# Shaping a minibinder against an RNA pyrophosphohydrolase

An arginine stands out at this site on RNA pyrophosphohydrolase from Comamonadaceae. It sits on a strand just before a loop carrying a proline and acidic residues, with largely hydrophobic strands nearby.

Target sequence: MTASSPSDPILKACACMVDSRGRLLVFRHPEDGNMQLPKGTIEPGESPEVAVRRELLEESGIDYAGPLQSLGTLDRECEAGVEGNTHRHPQLWHLFLMRAEGRLPETFLHTATGSPEEEGLVFLFRWLEAGESLDDFALPYRQTIERVRAALLLAA

Starting minibinder, 65 residues: MKIHKARRLIAATVDDTYALVYDSKTKKFYLLKYDPDFGLYVEVDADELPPEVLERFQKFIEEYQ

In silico complex, binder last:
Amino acid sequence: MTASSPSDPILKACACMVDSRGRLLVFRHPEDGNMQLPKGTIEPGESPEVAVRRELLEESGIDYAGPLQSLGTLDRECEAGVEGNTHRHPQLWHLFLMRAEGRLPETFLHTATGSPEEEGLVFLFRWLEAGESLDDFALPYRQTIERVRAALLLAA
Amino acid sequence: MKIHKARRLIAATVDDTYALVYDSKTKKFYLLKYDPDFGLYVEVDADELPPEVLERFQKFIEEYQ
Repeated sequence: MTASSPSDPILKACACMVDSRGRLLVFRHPEDGNMQLPKGTIEPGESPEVAVRRELLEESGIDYAGPLQSLGTLDRECEAGVEGNTHRHPQLWHLFLMRAEGRLPETFLHTATGSPEEEGLVFLFRWLEAGESLDDFALPYRQTIERVRAALLLAA
Repeated sequence: MKIHKARRLIAATVDDTYALVYDSKTKKFYLLKYDPDFGLYVEVDADELPPEVLERFQKFIEEYQ
């Protein structure tokens, strides 16, 4: 195996946590104008599955140890030129569906840890309703949420 | 009272127990209380806060409007 070239995508793991009512865990990022899902960079030697659990814990405080269902990958470079895209380096997102275990609050606050860019940031979490508009999400998150919604529909 | 300022969210905490969050995009305020069972600040109604904390948060809101 060779080292990544400068043009290789940054690997991200994205947590798509749903509750028993089919609502999706999302948050308001304190610096970004848009809503997001928990997501972060997969570290060298880390599997995407380990990364998604770590990033969820760091960003939301939720220690999830249950099953993960891959929803595949999303290539952000293929989305270049989409309004609101500020990243010049391509990203590849590994998407994971997971089902919340037990009761979680309707709205909550967590101070993110782990990365220098996010250390100390205050994230405001809530649940996105199954039919709620996606206007507050940038395109890659809208595409991710559409996959989540499709997956939940097939399982119903 | 500790204040955490960011571009889109401003948060204030009292005693590491009570928090106020302002979302500047939606112009909404959230009142929260630390819940040790969740290990998180969980949204609450105003009547769940001590009156002196609520008064401090109300003054903070007035300064940001």

Every structure and binding outcome here comes from computation, not from experiment.

In the starting model, binder residues 6 to 9 follow the target loop around P30, while the binder's fifth strand pairs with the target backbone at T107 and L109. Each variant is made from, and compared with, the best design so far, called the parent. Edits are always in the binder, and target residues are marked as such.

## 1. Positions 38, 41 and 42

Are F38->E, Y41->L and V42->A a good or bad idea for binding? A bad one: predicted binding drops.

In the parent, loop residue F38 rests on target R103, L104 and P105. On the fifth strand, Y41 pairs with target L109 and V42 touches target P105. The variant has no reliable pose, perhaps because it gives up hydrophobic surface.

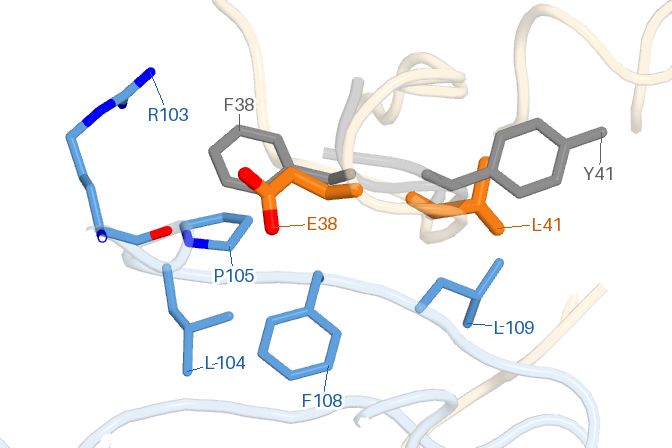
Y41->L and F38->E overlaid on the parent's pose near target P105 and L109, with old side chains gray, new ones orange and target residues blue. Each close-up shows one of several predicted models, with close polar atoms joined by dashes; a bond that most other predictions lack is treated as absent in the text.

## 2. Positions 9 and 55

Is there any binding penalty from L9->A and E55->A? Yes, the model predicts one.

L9, on the second strand, lies against target R28 and P30, whereas helix residue E55 has no lasting contact. Shortening L9 is the likelier cause, though the variant cannot be placed with confidence.

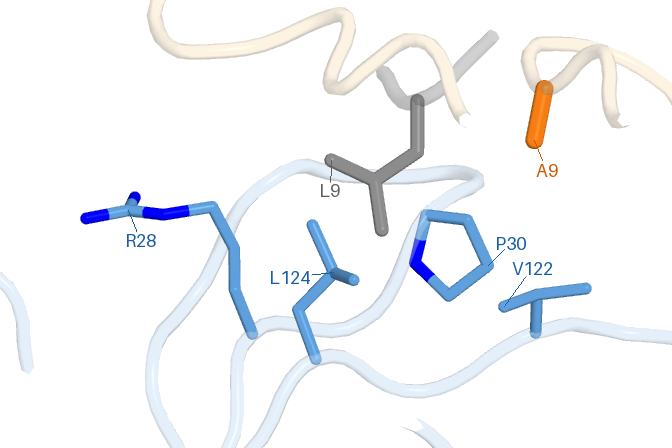
L9->A beside target R28, P30, V122 and L124.

## 3. Positions 9, 38 and 40

Is the variant with L9->P, F38->E and L40->K tighter or looser than the parent? Looser, by prediction.

The parent's L9 shares a backbone hydrogen bond with target P30, and fifth-strand L40 meets target F108 and H110. Proline lacks an amide hydrogen, and the other edits put charges at hydrophobic contacts. Any of these could matter, and no clear pose emerges.

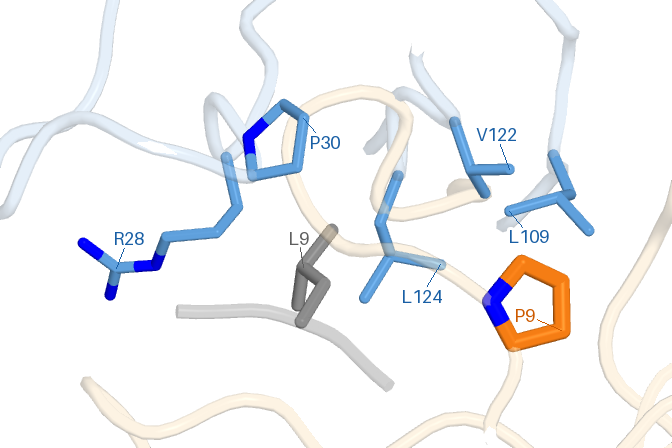
L9->P overlaid on the parent's pose near target R28 and P30.

## 4. Positions 7, 38 and 43

Do R7->N, F38->L and E43->L improve binding? No, computed binding is worse.

Loop residue R7 hydrogen-bonds to target P30 and E31, F38 covers target P105, and fifth-strand E43 bonds to target T107. Leucine cannot form side-chain hydrogen bonds, a possible cost at position 43, but the new contacts are uncertain.

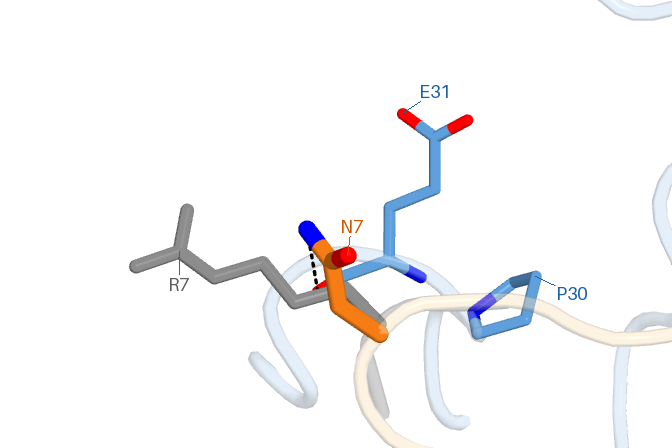
R7->N beside target P30 and E31.

## 5. Position 6

Is A6->V a good or bad idea? Bad, as modelled affinity falls.

A6 sits in a loop against target P30 and E31. Valine branches close to the backbone and may fit that loop poorly, although there is no dependable pose to confirm it.

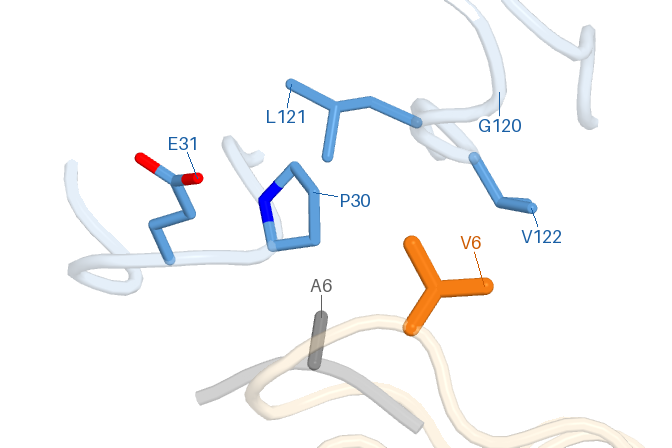
A6->V near target P30, E31, L121 and V122.

## 6. Positions 7, 9 and 40

Do R7->L, L9->P and L40->K carry a binding penalty? They do in the prediction.

The parent's R7 and L9 hold the target backbone at P30, while L40 leans on target F108. Both ends of the interface change together, and without a trustworthy pose the cause stays open.

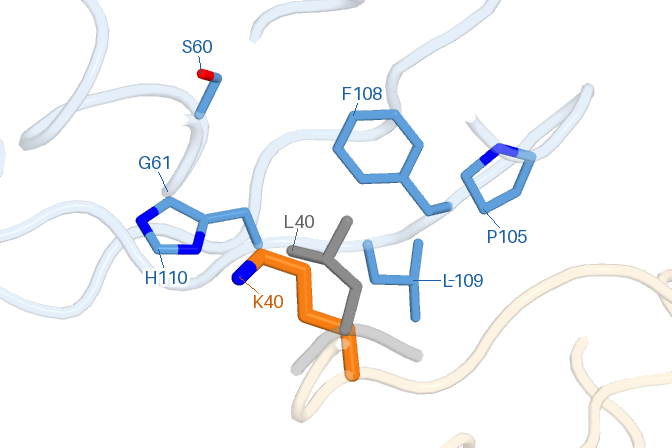
L40->K near target F108 and H110.

## 7. Position 40

Does L40->I give a tighter or looser binder? A looser one is expected.

Leucine contacts target F108 and H110, while the isoleucine variant finds no convincing placement. The two side chains have the same size and similar hydrophobicity, so shape appears to matter here.

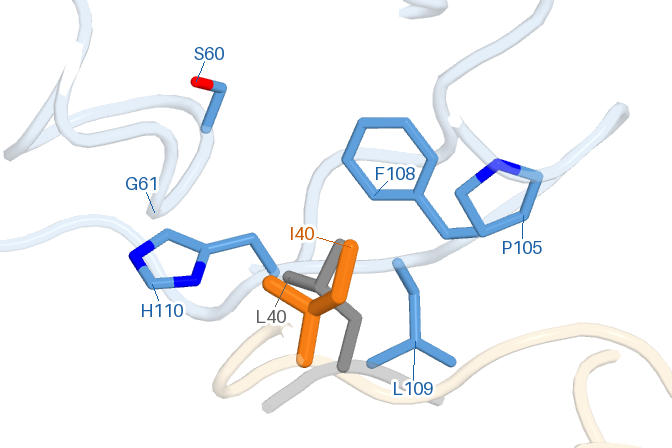
L40->I near target P105, F108 and H110.

## 8. Positions 6, 32 and 58

Do A6->G, L32->M and Q58->L help binding? No, predicted binding stays about the same.

G6 only grazes target P30 and E31, where alanine makes fuller contact. On the fourth strand, M32 keeps leucine's contact with target F108 and adds target L109, while binder L9 gains target L124. Helix position 58 stays out of steady contact. Gains and losses may cancel.

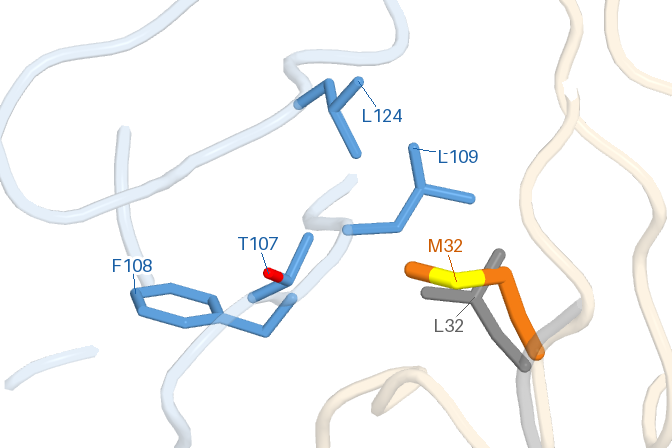
L32->M beside target F108 and L109.

## 9. Positions 23, 25 and 42

D23->N, K25->R and V42->L: good idea or bad? Bad, with a drop in computed affinity.

On the parent's third strand, D23 forms a salt bridge with target R28, and K25 lies near that same positive charge. V42 touches target P105. Removing the acid while keeping a basic neighbour plausibly hurts, but the pose is uncertain and no edit is isolated.

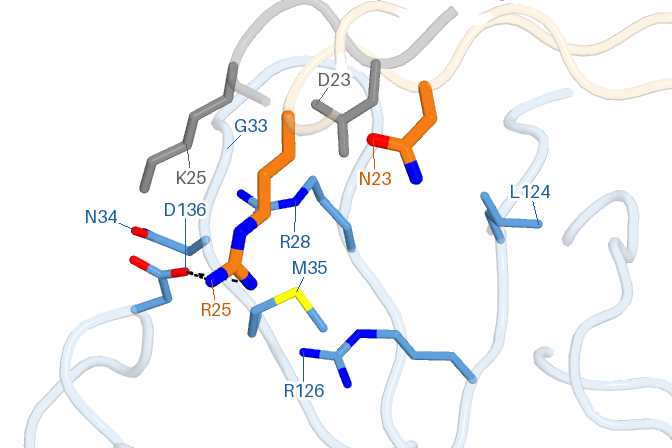
K25->R and D23->N near target R28, G33 and D136.

## 10. Position 30

Is there any penalty from Y30->I? None: it brings a large predicted bonus, and this variant becomes the parent.

On the fourth strand, Y30 contacts target T107 and L124, while I30 keeps only the latter. Binder L32 gains target L109, and binder R7 and R8 lose some loop contacts. A compact, strand-favoring side chain may let the sheet settle better, but the contacts alone do not explain so large a gain.

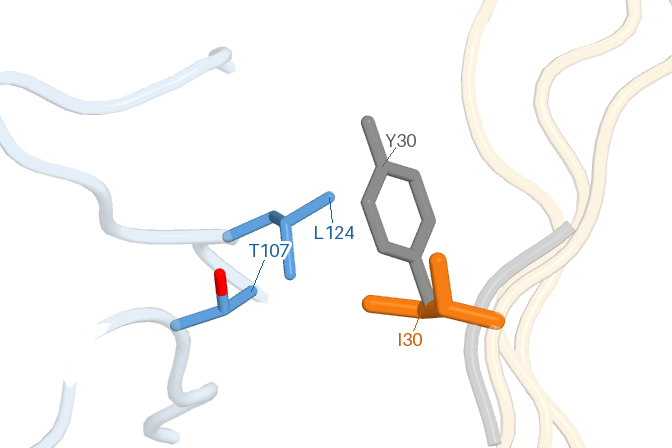
Y30->I beside target T107 and L124.

## 11. Position 40

Is the L40->H variant tighter or looser than its parent? Far looser in the model.

Histidine keeps target F108 but trades target H110 for G61, and binder L32 loses its hold on target F108. A small polar ring seems a poor replacement for leucine against this aromatic surface.

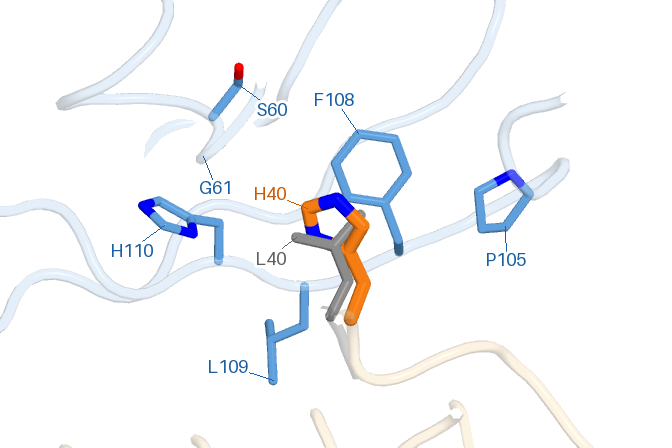
L40->H near target G61, F108 and H110.

## 12. Positions 9, 11 and 21

Do L9->R, A11->L and V21->R strengthen binding? No, it is predicted to be much weaker.

In the starting model, these strand residues touch target P30, V122 and L109 respectively. The variant has no reliable pose. Added bulk may crowd this nonpolar face, and added positive charge may repel target R28.

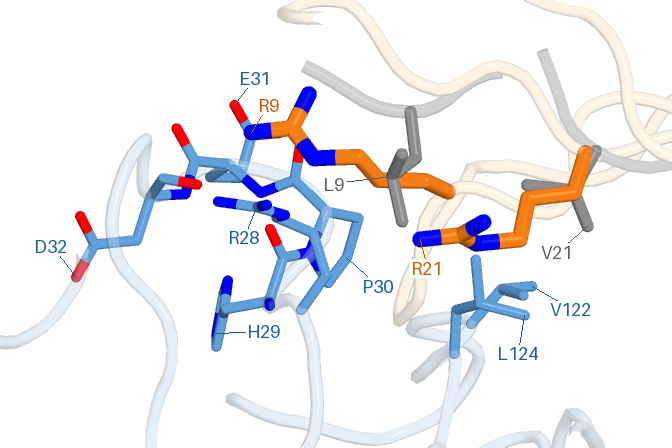
L9->R and V21->R overlaid on the parent's pose near target R28, P30 and V122.

## 13. Positions 6 and 8

Are A6->Y and R8->E a good or bad idea? A very good one: predicted affinity rises sharply, and both edits are carried forward.

Y6 keeps alanine's contacts with target P30 and E31, reaches target L121 and V122, and hydrogen-bonds to the target backbone at G120. In the same binder loop, E8 replaces a like-charge encounter with target R28 by a salt bridge. Binder D23 also bridges to that arginine, and a backbone bond to target P30 shifts from binder L9 to R7. Wider packing and matched charge could both contribute.

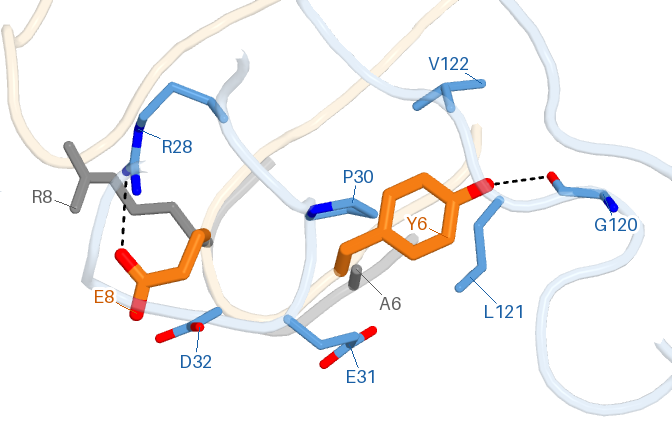
R8->E and A6->Y near target R28, P30, G120 and V122.

## 14. Position 8

Does the reversal E8->R cost any binding? Yes, the calculation shows a penalty.

Arginine again puts positive charge beside target R28, and the salt bridges from binder E8 and D23 disappear. Position 8 keeps its backbone bond to target P30. Because Y6 stays, this isolates a benefit of glutamate, probably from its charge.

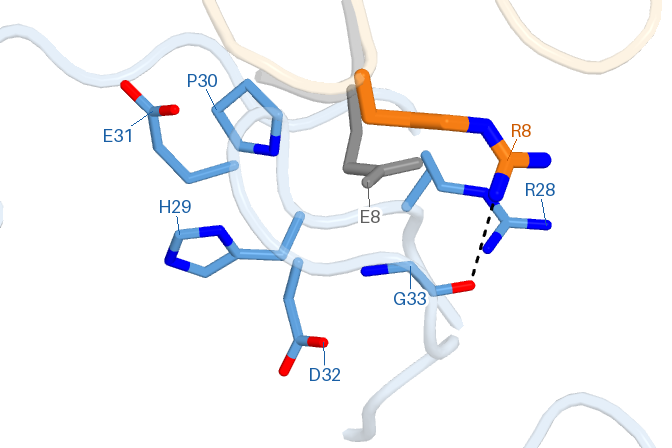
E8->R beside target R28, P30 and G33.

## 15. Positions 6 and 23

Do Y6->T and D23->E leave the binder tighter or looser? Much looser, according to the model.

T6 stays against target P30 and E31 but no longer reaches target G120, L121 or V122. E23 preserves the salt bridge to target R28, yet binder E8 loses its own. Shorter reach, disturbed charge pairing or both may be responsible.

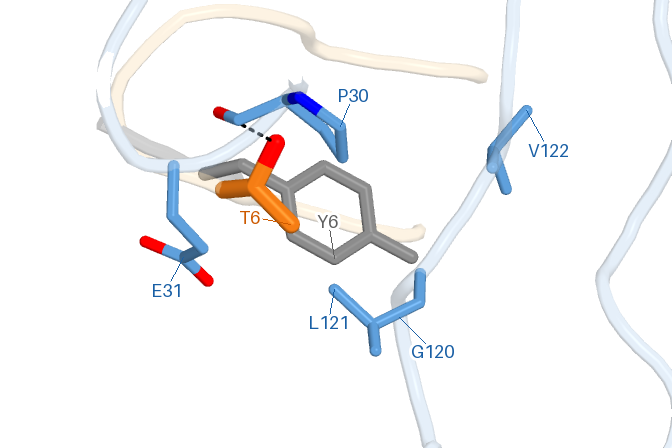
Y6->T near target P30, E31, L121 and V122.

## 16. Positions 32, 40 and 41

Do L32->F, L40->Y and Y41->L improve binding? Yes, computed binding goes up, and all three pass into the parent.

Where L32 touches only target F108, F32 also reaches target T107, L109 and L124. Y40 keeps target F108, exchanges target H110 for P105, and hydrogen-bonds to the target backbone at S60. Its longer ring and hydroxyl may offer what histidine cannot. L41 retains tyrosine's packing and backbone pairing with target L109.

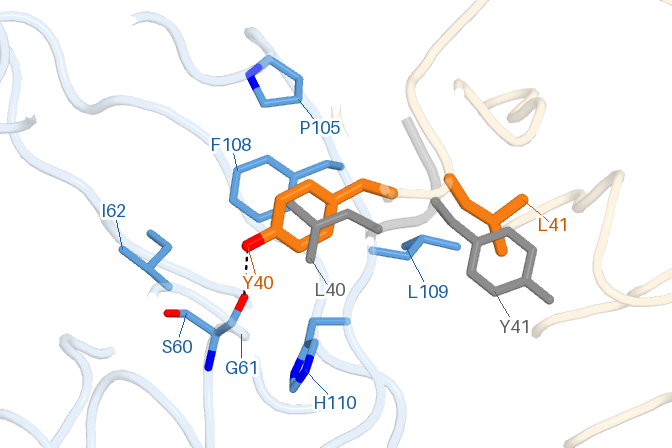
L40->Y and Y41->L near target S60, P105, F108 and L109.

## 17. Position 32

Is returning F32->L a good or bad idea? Bad, since expected affinity drops.

Leucine holds target F108 and L109 but loses target T107 and L124. This single edit shows that phenylalanine contributes in this parent, probably because its broad ring spans neighbouring target strands.

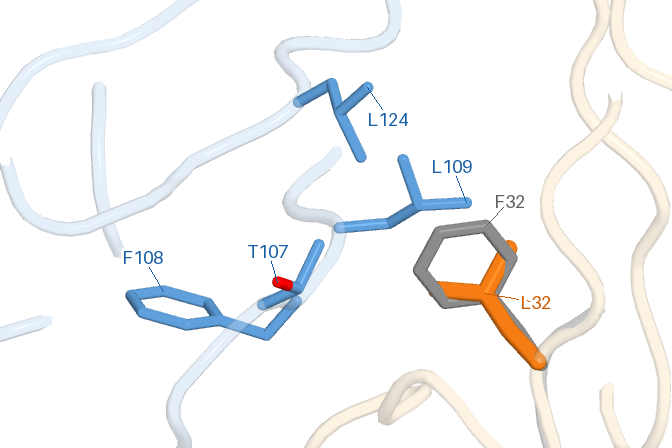
F32->L beside target T107, F108, L109 and L124.

## 18. Positions 8, 9 and 42

Is there a penalty from E8->F, L9->P and V42->A? Yes, a heavy one is predicted.

F8 loses glutamate's salt bridge to target R28 and its backbone bond to target P30. P9 and A42 still touch target P30 and P105 respectively, but the unedited Y6 loses target P30, E31 and L121. The disruption appears to spread along the binder loop, though no one edit can be blamed.

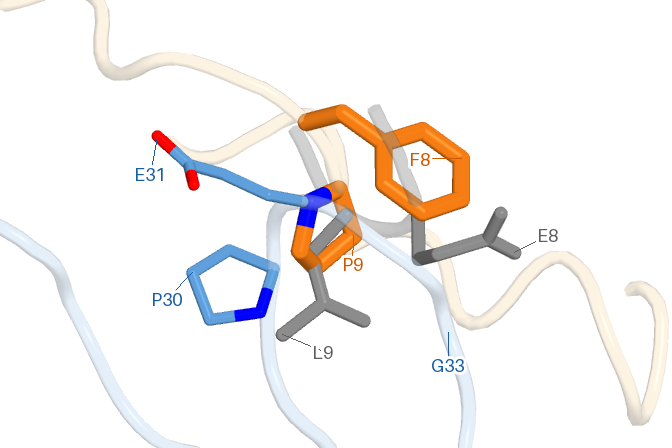
E8->F and L9->P near target P30, E31 and G33, with the parent overlaid on the variant's pose.

## The best design

Variant 16 ranks highest, with predicted binding far better than the start. It carries A6->Y, R8->E, Y30->I, L32->F, L40->Y and Y41->L.

Final sequence: MKIHKYRELIAATVDDTYALVYDSKTKKFILFKYDPDFGYLVEVDADELPPEVLERFQKFIEEYQ

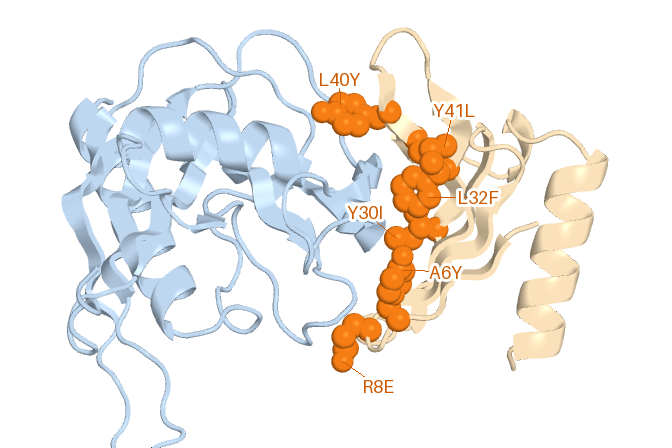
The whole final complex, with the target pale blue, the binder pale orange and side chains that differ from the start as orange spheres.

## What this target wants from a binder

Around target R28, the predictions favor acidic partners: glutamate at binder position 8, supported by aspartate at 23. The backbone of binder residues 7 and 8 holds target P30, and the favored design has a tyrosine at 6 that reaches across to target L121 and V122.

On the hydrophobic strands, they favor isoleucine over tyrosine at binder position 30 and a broad phenylalanine at 32. Binder positions 41 and 43 pair with the target backbone at L109 and T107, while binder V21, F38 and V42 add nonpolar packing. Position 40 accommodates leucine or tyrosine against target F108, although Y40 and L41 are never tested alone.

The predictions argue against arginine at binder position 8, valine at 6, and isoleucine or histidine at 40. Proline at 9 and new charges at 9, 21, 38 or 40 also look unfavorable, though that evidence comes only from combined edits.